Researcher: This site mixes exposed cysteines, aromatic rings and charges of both signs, so a binder must cover greasy patches while finding partners for the polar groups between them. The target is a SUF system NifU family Fe-S cluster assembly protein from a Gemmatimonadota bacterium, and the binder is a 68-residue minibinder.

Target: MLLLMTSDQDELFQAVIQDHFERPRNHGLLGNPTHSGAAHNPFCGDTVRISLRIRDLQVEQVGFEGRGCTISQAAASMLSDLIAGEKANDARRLVAEFVHQITSTGSISPELGDLRALMGVRRFPNRIRCATLAAEAFNRATSEERLGQDQSASEG

Starting binder: ETELERRMRLRVENAGTLNALLFDFELLYQMYVGKGKVSEKEFLKLAKEFIKKFIEKQKEEKKKLKNQ

This is the structural model for those sequences.
Amino acid sequence: MLLLMTSDQDELFQAVIQDHFERPRNHGLLGNPTHSGAAHNPFCGDTVRISLRIRDLQVEQVGFEGRGCTISQAAASMLSDLIAGEKANDARRLVAEFVHQITSTGSISPELGDLRALMGVRRFPNRIRCATLAAEAFNRATSEERLGQDQSASEG
Amino acid sequence: ETELERRMRLRVENAGTLNALLFDFELLYQMYVGKGKVSEKEFLKLAKEFIKKFIEKQKEEKKKLKNQ
């Protein structure tokens, strides 16, 4: 039983995941970001790039691109939707809370919105990295140690 | 193109490895065969076609990397 369809809640969460994969929010890197970062899982080939426009301590705009499994790409969409419009410090807190909660037991907080749909991924420990890849990219984009290199993922 | 075919095509376009593709196809199986929307026989026929396309796509990508 690799996928346990034991409840209506599991079916609803799967539908939310599929929707974010197929109709991603904030898809496309920003043309003029203030912050950018990327993360890559070398064992499965998944990638996520995040670009942000942060002004006046607020995440004004988010863009992402990526390639990989449904979980990593849906998580990027969910995370981008969650943090858009938030104060930068609140976005960092929310992302950190998600990483903590997806790697622990218990429920995932309602303030994490659609990311709650990823609760079932905890049953597959080797897929946790898929679920947190976008958070990793965000953490790199907002690191204070951006040293002289434009991390914008535009390769146009 | 049916909705299932489109979803399989999209996963072929986005998967980095066969393992990732097969995981995504397992999810689709639950959504379509598990819900009675598509027969298992029809699903497996489509899955075989798209897995072949993925394998061919990986061979072409591997060949291009060798020529660099």

Modeller: Every structure and binding outcome here is predicted, and none is measured. Initially, the binder's first helix lies against target Phe21 and Glu22, and the following loop meets target Cys44. On the second helix, binder Phe23 rests against target Ile71 and Arg127, while binder Asp24 hydrogen-bonds to target Thr70.

Researcher: Each step is compared with the best design so far. Does A15Q+K35Y make a better binder than the start?

Modeller: No, it is predicted to be poorer. Binder Ala15, in the loop, grazes target Arg67 and Gly68, and binder Lys35 forms a salt bridge with target Glu11. Tyrosine cannot supply that charge, but the variant has no reliable docked arrangement, and either replacement could be responsible.

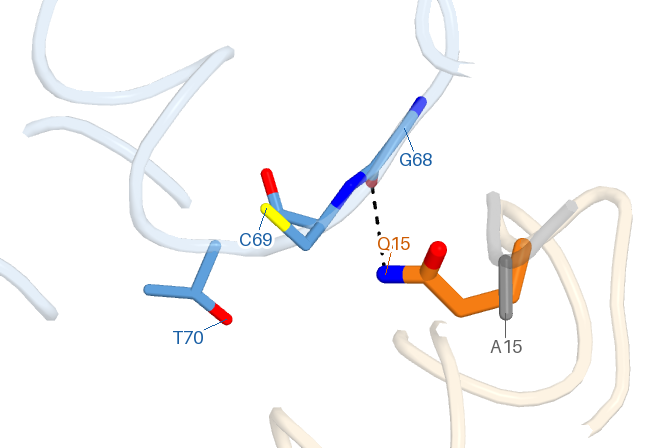
A15Q near target Gly68, Cys69 and Thr70, with the old side chain gray, the new one orange and target residues blue. Here and below, any dashes link polar atoms that lie close in one sampled model; the discussion ignores those that don't recur across predictions.

Researcher: Is R7Q+T17R predicted to be the better binder?

Modeller: No, predicted worse, with its placement uncertain. Glutamine gives up binder Arg7's salt bridge to target Glu22, while a long, charged arginine replaces the Thr17 that sits against target Cys44. Either could hurt.

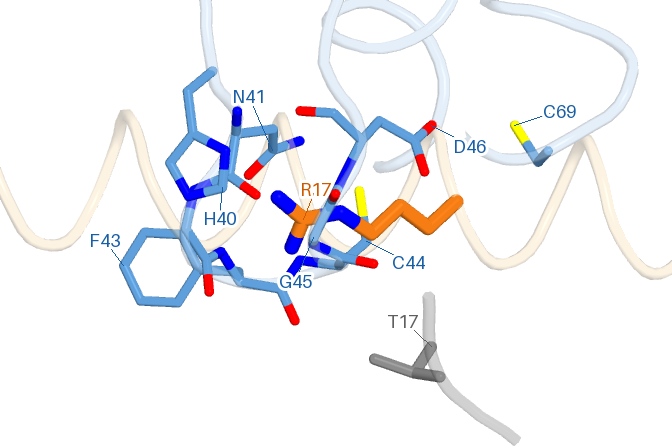
T17R laid onto the earlier design's pose, near target Phe43, Cys44 and Asp46.

Researcher: Is binding lost with A15W+M31H?

Modeller: Yes, predicted binding declines, and no convincing complex emerges. Tryptophan may crowd the loop where binder Ala15 skims the target, but the loss of binder Met31, which lies against target Gln18, could also matter.

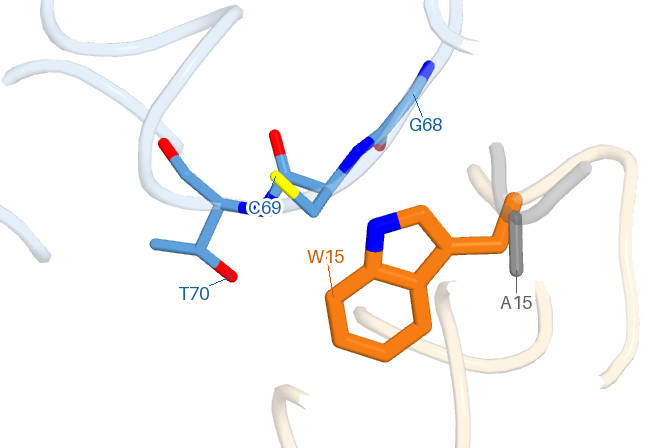
A15W beside target Gly68, Cys69 and Thr70.

Researcher: Does M31E+Y32E make the association less stable?

Modeller: No, the modelled association becomes more stable, and both replacements are kept. On the second helix, binder Glu31 only brushes target Gln14 and Gln18, and position 32 has no persistent contact before or after. Binder Arg11 settles against target Glu22, but binder Lys35 loses its salt bridge and binder Glu3 nears the like-charged target Glu22. These contacts don't explain the gain.

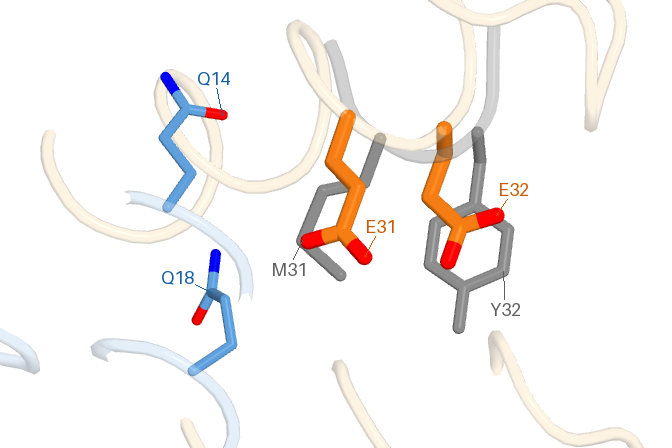
M31E+Y32E with target Gln14 and Gln18.

Researcher: Which direction does binding move with T17W+Q30T?

Modeller: Downward, in the prediction. Binder Trp17 spreads across target Pro42 to Gly45, where threonine meets only Cys44. However, binder Thr30 trades glutamine's hydrogen bond to target Gln14 for contact with target Met5, and binder Asn19 shifts its hydrogen bond from target Arg127 to the backbone of target Phe43. The wider coverage may not repay those polar losses.

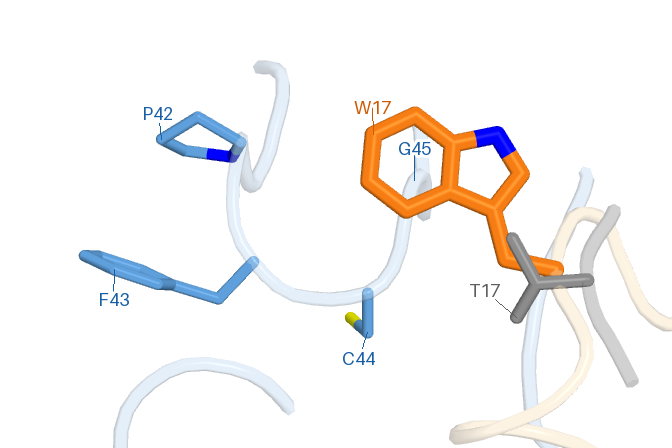
T17W with target Pro42, Phe43, Cys44 and Gly45.

Researcher: Does A15H improve on the best design so far?

Modeller: No, it is predicted to be a far poorer binder, with no dependable pose. Binder Ala15 by now makes a backbone hydrogen bond with target Arg67. Such a close approach probably leaves little room for a ring, which fits the earlier results with glutamine and tryptophan.

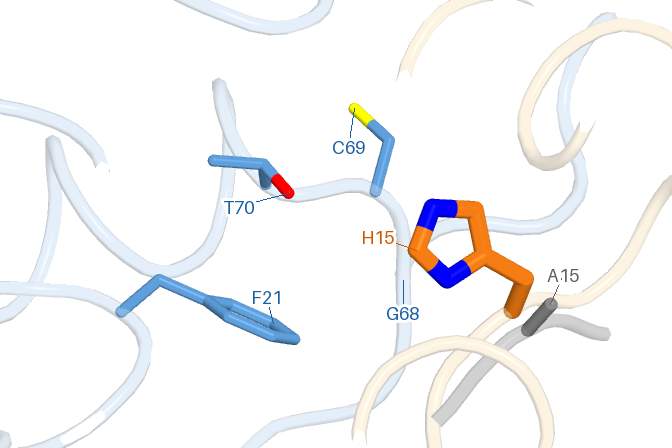
A15H near target Phe21, Gly68, Cys69 and Thr70.

Researcher: Is E13D+N19D predicted to bind better?

Modeller: Yes, predicted better, and both carry forward. Binder Asp13 gains a backbone hydrogen bond with target Arg67, which the longer glutamate only grazes. Binder Asp19 turns asparagine's hydrogen bond to target Arg127 into a salt bridge, adding a complementary charge with little change in shape. This step cannot divide the credit.

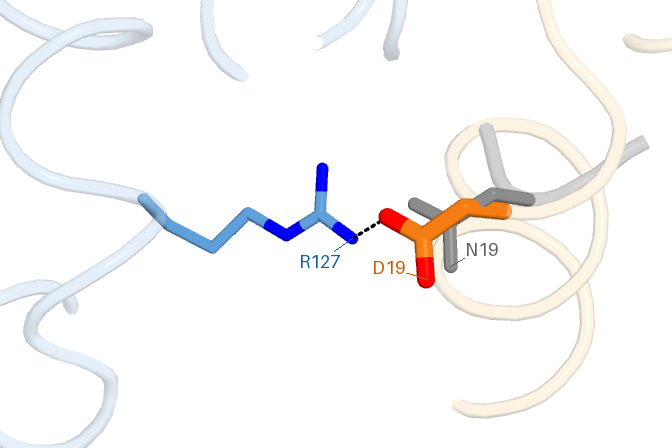
N19D with target Arg127.

Researcher: Does A20S cost any binding?

Modeller: No, binding is predicted to increase, so the serine stays. Binder Ala20 lightly touches target Cys44, Cys69 and Arg127, whereas Ser20 hydrogen-bonds to that arginine. The hydroxyl likely helps by giving it another partner for very little bulk. Binder Gln30 also settles against target Gln14.

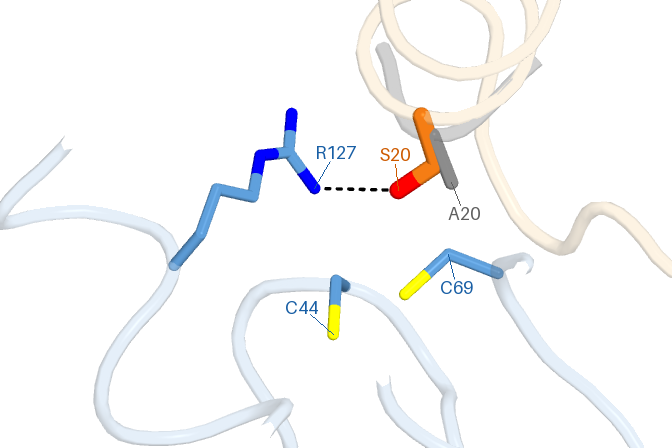
A20S with target Cys44, Cys69 and Arg127.

Researcher: Is the association less stable with R7E+N14K?

Modeller: Yes, far less stable in the prediction, and the binder cannot be placed with confidence. Binder Glu7 would face target Glu22 with a like charge instead of a salt bridge. Binder Asn14 lies on target Phe21 and shares a backbone hydrogen bond with target Gly68, and lysine there might be repelled by target Arg67.

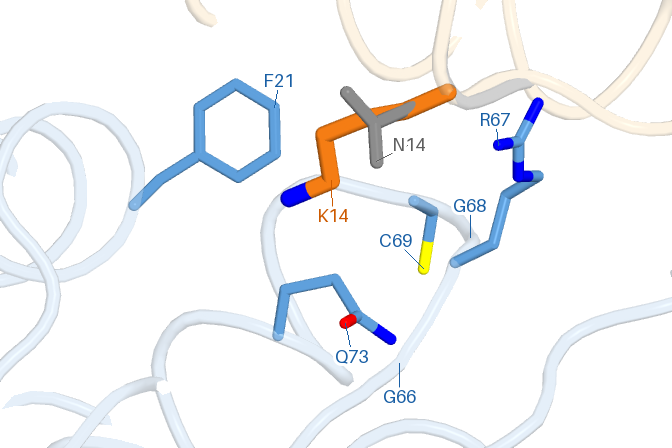
N14K laid onto the earlier design's pose, near target Phe21, Arg67 and Gly68.

Researcher: Which way does binding go with N14E+Q30F?

Modeller: Sharply downward, as modelled, leaving no trustworthy pose. The replacements disturb binder Asn14 again, this time with the opposite charge, along with binder Gln30, which touches target Leu2 and Leu3 and hydrogen-bonds to target Gln14. A phenylalanine side chain cannot make that bond, though its share of the decline is unknown.

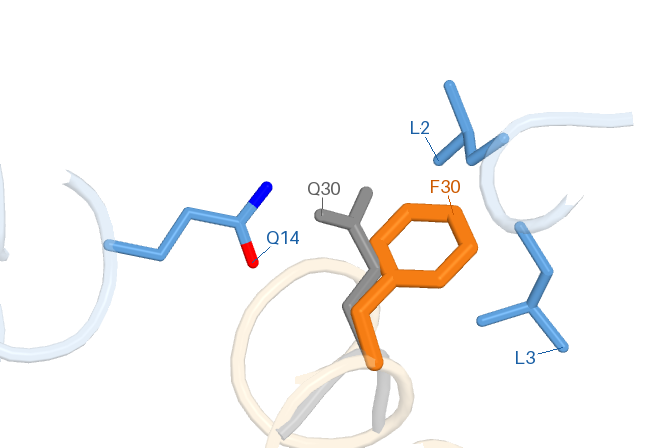
Q30F laid onto the earlier design's pose, near target Leu2, Leu3 and Gln14.

Researcher: Does E26R+Y29S give a better binder?

Modeller: No, the prediction is for a poorer one. Binder Glu26 rests on target Leu2, while Arg26 merely skims target Met1. Binder Ser29 loses tyrosine's faint touch on target Leu3. Reduced contact with the target's amino terminus may contribute.

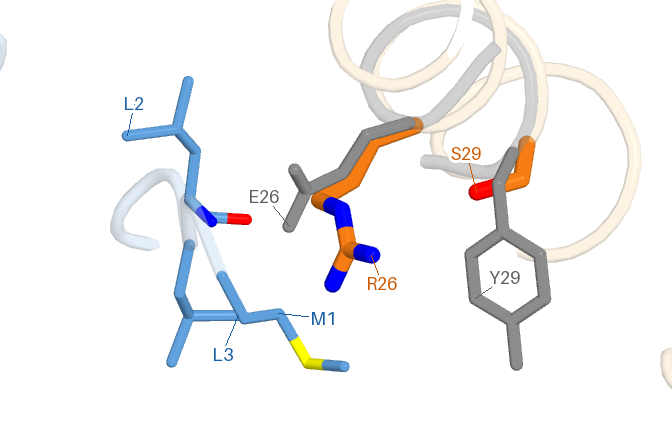
E26R+Y29S with target Met1, Leu2 and Leu3.

Researcher: Is the S20D+K35H variant predicted to be better?

Modeller: No, predicted far worse, without a credible complex. Binder Lys35 only brushes target Glu11 and Ala15, whereas binder Ser20 hydrogen-bonds to target Arg127. Aspartate might seem to suit an arginine, but it may be too large here, or too close to binder Asp19's charge. The histidine's effect can't be separated out.

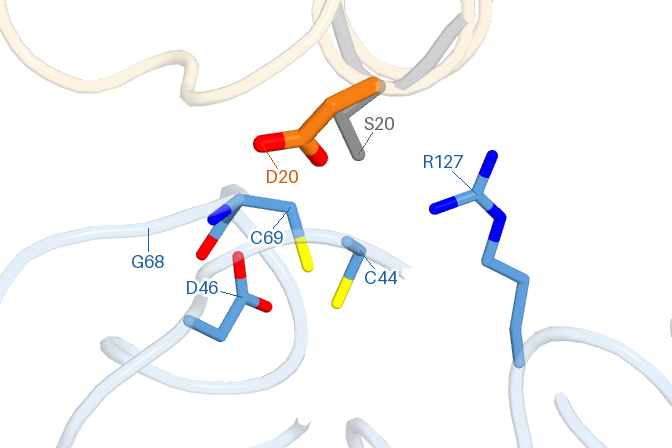
S20D laid onto the earlier design's pose, near target Cys44, Asp46, Cys69 and Arg127.

Researcher: Is binding lost with D19F?

Modeller: Yes, computed binding declines. Binder Phe19 lies against target Arg127 and makes a backbone hydrogen bond with it, but the salt bridge is gone. Binder Asp13 also loses its bond with target Arg67, and binder Gln30 its packing against target Gln14. A ring seems an incomplete substitute for the charge.

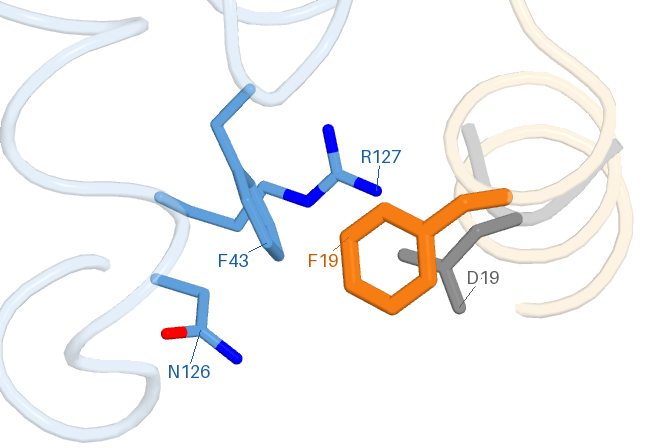
D19F with target Phe43, Asn126 and Arg127.

Researcher: Does D13E+N14F destabilize the association?

Modeller: Yes, the predicted association is much less stable. Binder Phe14 keeps asparagine's contacts with target Phe21 and Gly68 and adds one with target Arg67. But binder Glu13 loses the backbone bond with that arginine, and binder Leu10 leaves target Glu22. The first helix may sit less well, although these shifts hardly explain so large a drop.

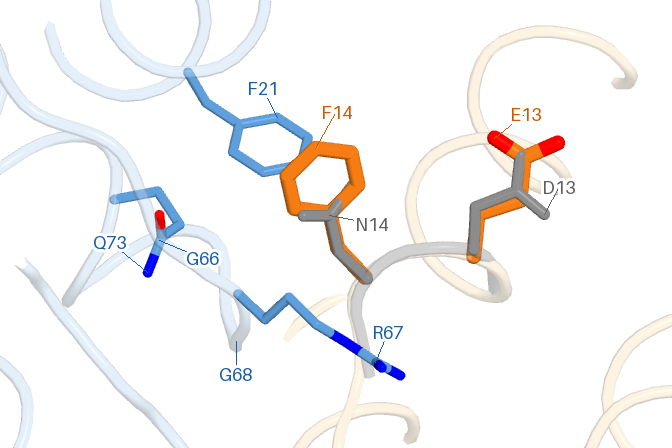
D13E+N14F with target Phe21, Arg67 and Gly68.

Researcher: Where does binding move with L27T+L28F?

Modeller: Upward, by prediction, and both are retained. Binder Thr27 keeps the backbone hydrogen bond with target Gln18 but gives up leucine's contact with target Thr70. Binder Phe28 grazes target Gln18, as leucine does, and also target Glu22. Binder Glu31 now rests on target Gln18, while binder Arg11 loses its hydrogen bond there and binder Gln30 again loosens from target Gln14. The contacts offer no clear reason for the gain.

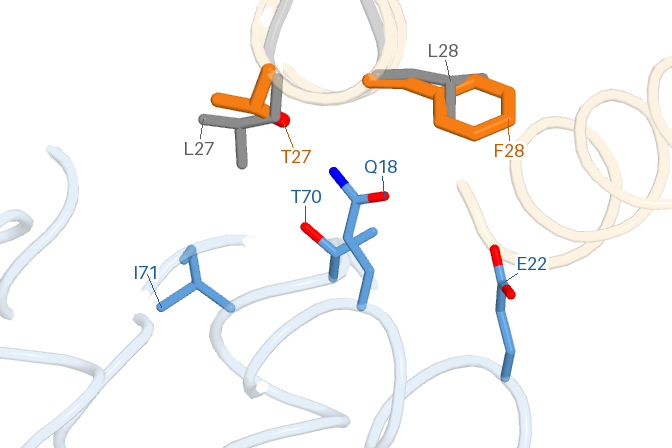
L27T+L28F with target Gln18, Glu22, Thr70 and Ile71.

Researcher: Does E31I beat the best design so far?

Modeller: No, they are predicted to be on par, so glutamate stays. Binder Glu31 lies against target Ala15 and Gln18. Isoleucine instead meets target Met5, Gln14 and Ala15, and binder Thr27 gains contact with target Gln14. A negative charge appears dispensable at position 31.

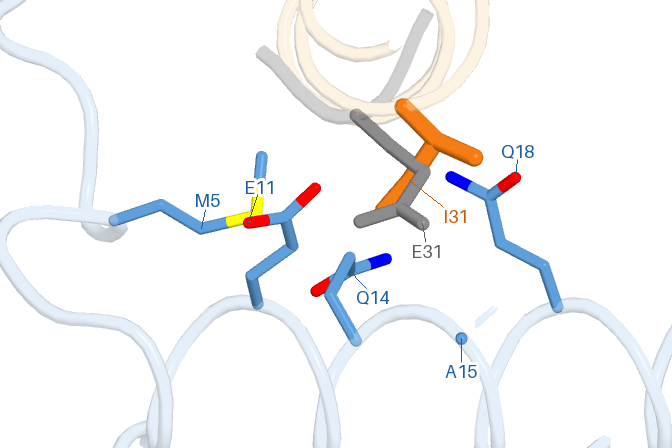
E31I with target Met5, Gln14, Ala15 and Gln18.

Researcher: Is F23R+E31T predicted to be the better binder?

Modeller: No, predicted far worse. Binder Phe23 nestles among target Ile71, Phe124 and Arg127. Arg23 keeps only the last contact, placing positive beside positive, and binder Asp19 and Ser20 both lose their bonds to that arginine. Binder Thr31 and Arg11 gain hydrogen bonds to target Gln18, while binder Thr27 loses its own. Disruption around target Arg127 is the likelier cause, though neither replacement is isolated.

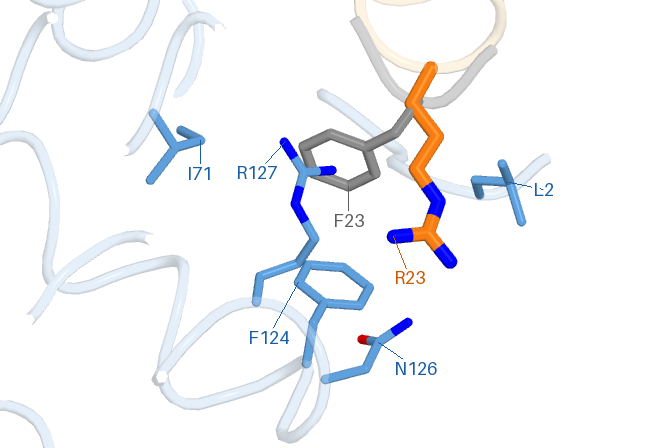
F23R with target Ile71, Phe124 and Arg127.

Researcher: Does binding fall with D19S?

Modeller: Yes, predicted binding falls steeply, and the docking becomes uncertain. Serine is shorter and uncharged, so it cannot reproduce binder Asp19's salt bridge to target Arg127. It probably also lacks asparagine's reach and the surface with which phenylalanine partly compensates.

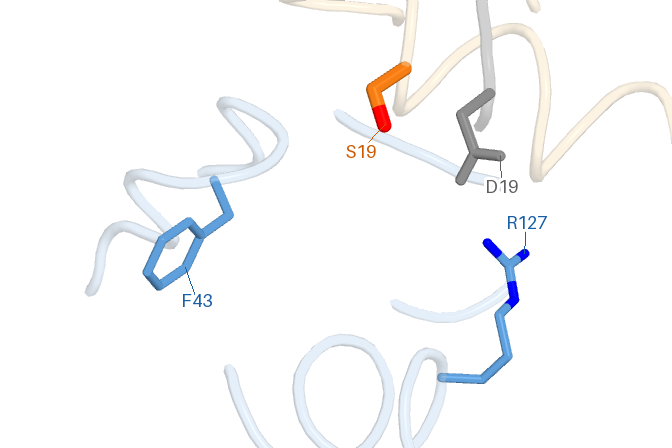
D19S with target Phe43 and Arg127.

Researcher: Does G16L+F28T make the association less stable?

Modeller: Yes, far less stable as computed, with no well-defined pose. Binder Gly16 just touches target Cys44, and binder Phe28 just touches target Gln18 and Glu22, so lost contacts explain little. Leucine may strain a loop that needs glycine's flexibility, or threonine may weaken the second helix.

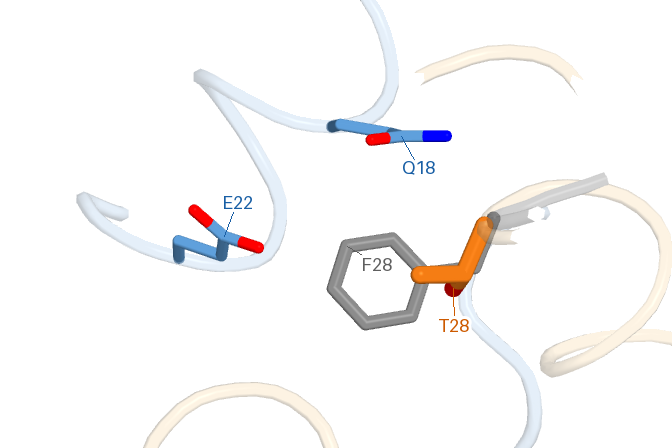
F28T laid onto the earlier design's pose, near target Gln18 and Glu22.

Researcher: Which design is best overall?

Modeller: The one carrying E13D+N19D+A20S+L27T+L28F+M31E+Y32E. It is predicted to bind far better than the start, with a confidently modelled interface.

Final binder: ETELERRMRLRVDNAGTLDSLLFDFETFYQEEVGKGKVSEKEFLKLAKEFIKKFIEKQKEEKKKLKNQ

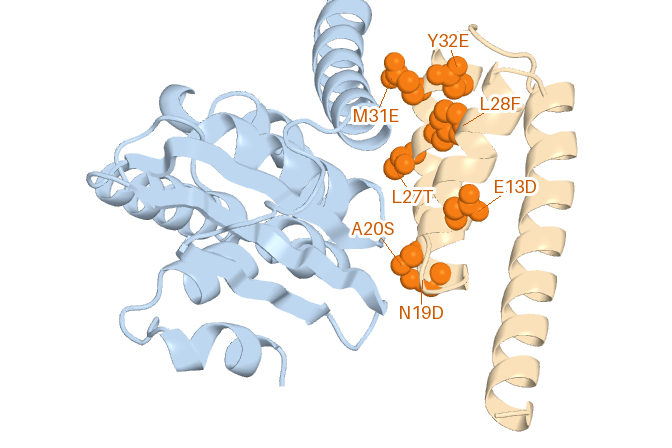
The whole final complex, with the target pale blue, the binder pale orange and side chains that differ from the start as orange spheres.

Researcher: What does this target want from a binder?

Modeller: The predictions favor surrounding target Arg127 with an aspartate at binder position 19, a small hydroxyl at 20 and a phenylalanine at 23 that also covers target Ile71 and Phe124. The evidence is clearest at 19 and 20, where single replacements isolate the effects.

They also favor a compact stretch from binder Asp13 to Thr17 against target Phe21, Arg67, Gly68 and Cys44, with a small residue at 15. Every variant replacing binder Asn14 fares much worse, though each carries another change. On the flanks, the favored design pairs binder Arg7 and Arg11 with target Glu22, and hydrogen-bonds binder Asp24, Thr27 and Gln30 with target Thr70, Gln18 and Gln14, respectively. Binder Asp24 is never varied, while position 31 accepts glutamate or isoleucine.

The predictions argue against bulk in the binder's loop, removing the charge at 19 and, less directly, placing like charges beside target Arg127 or Glu22.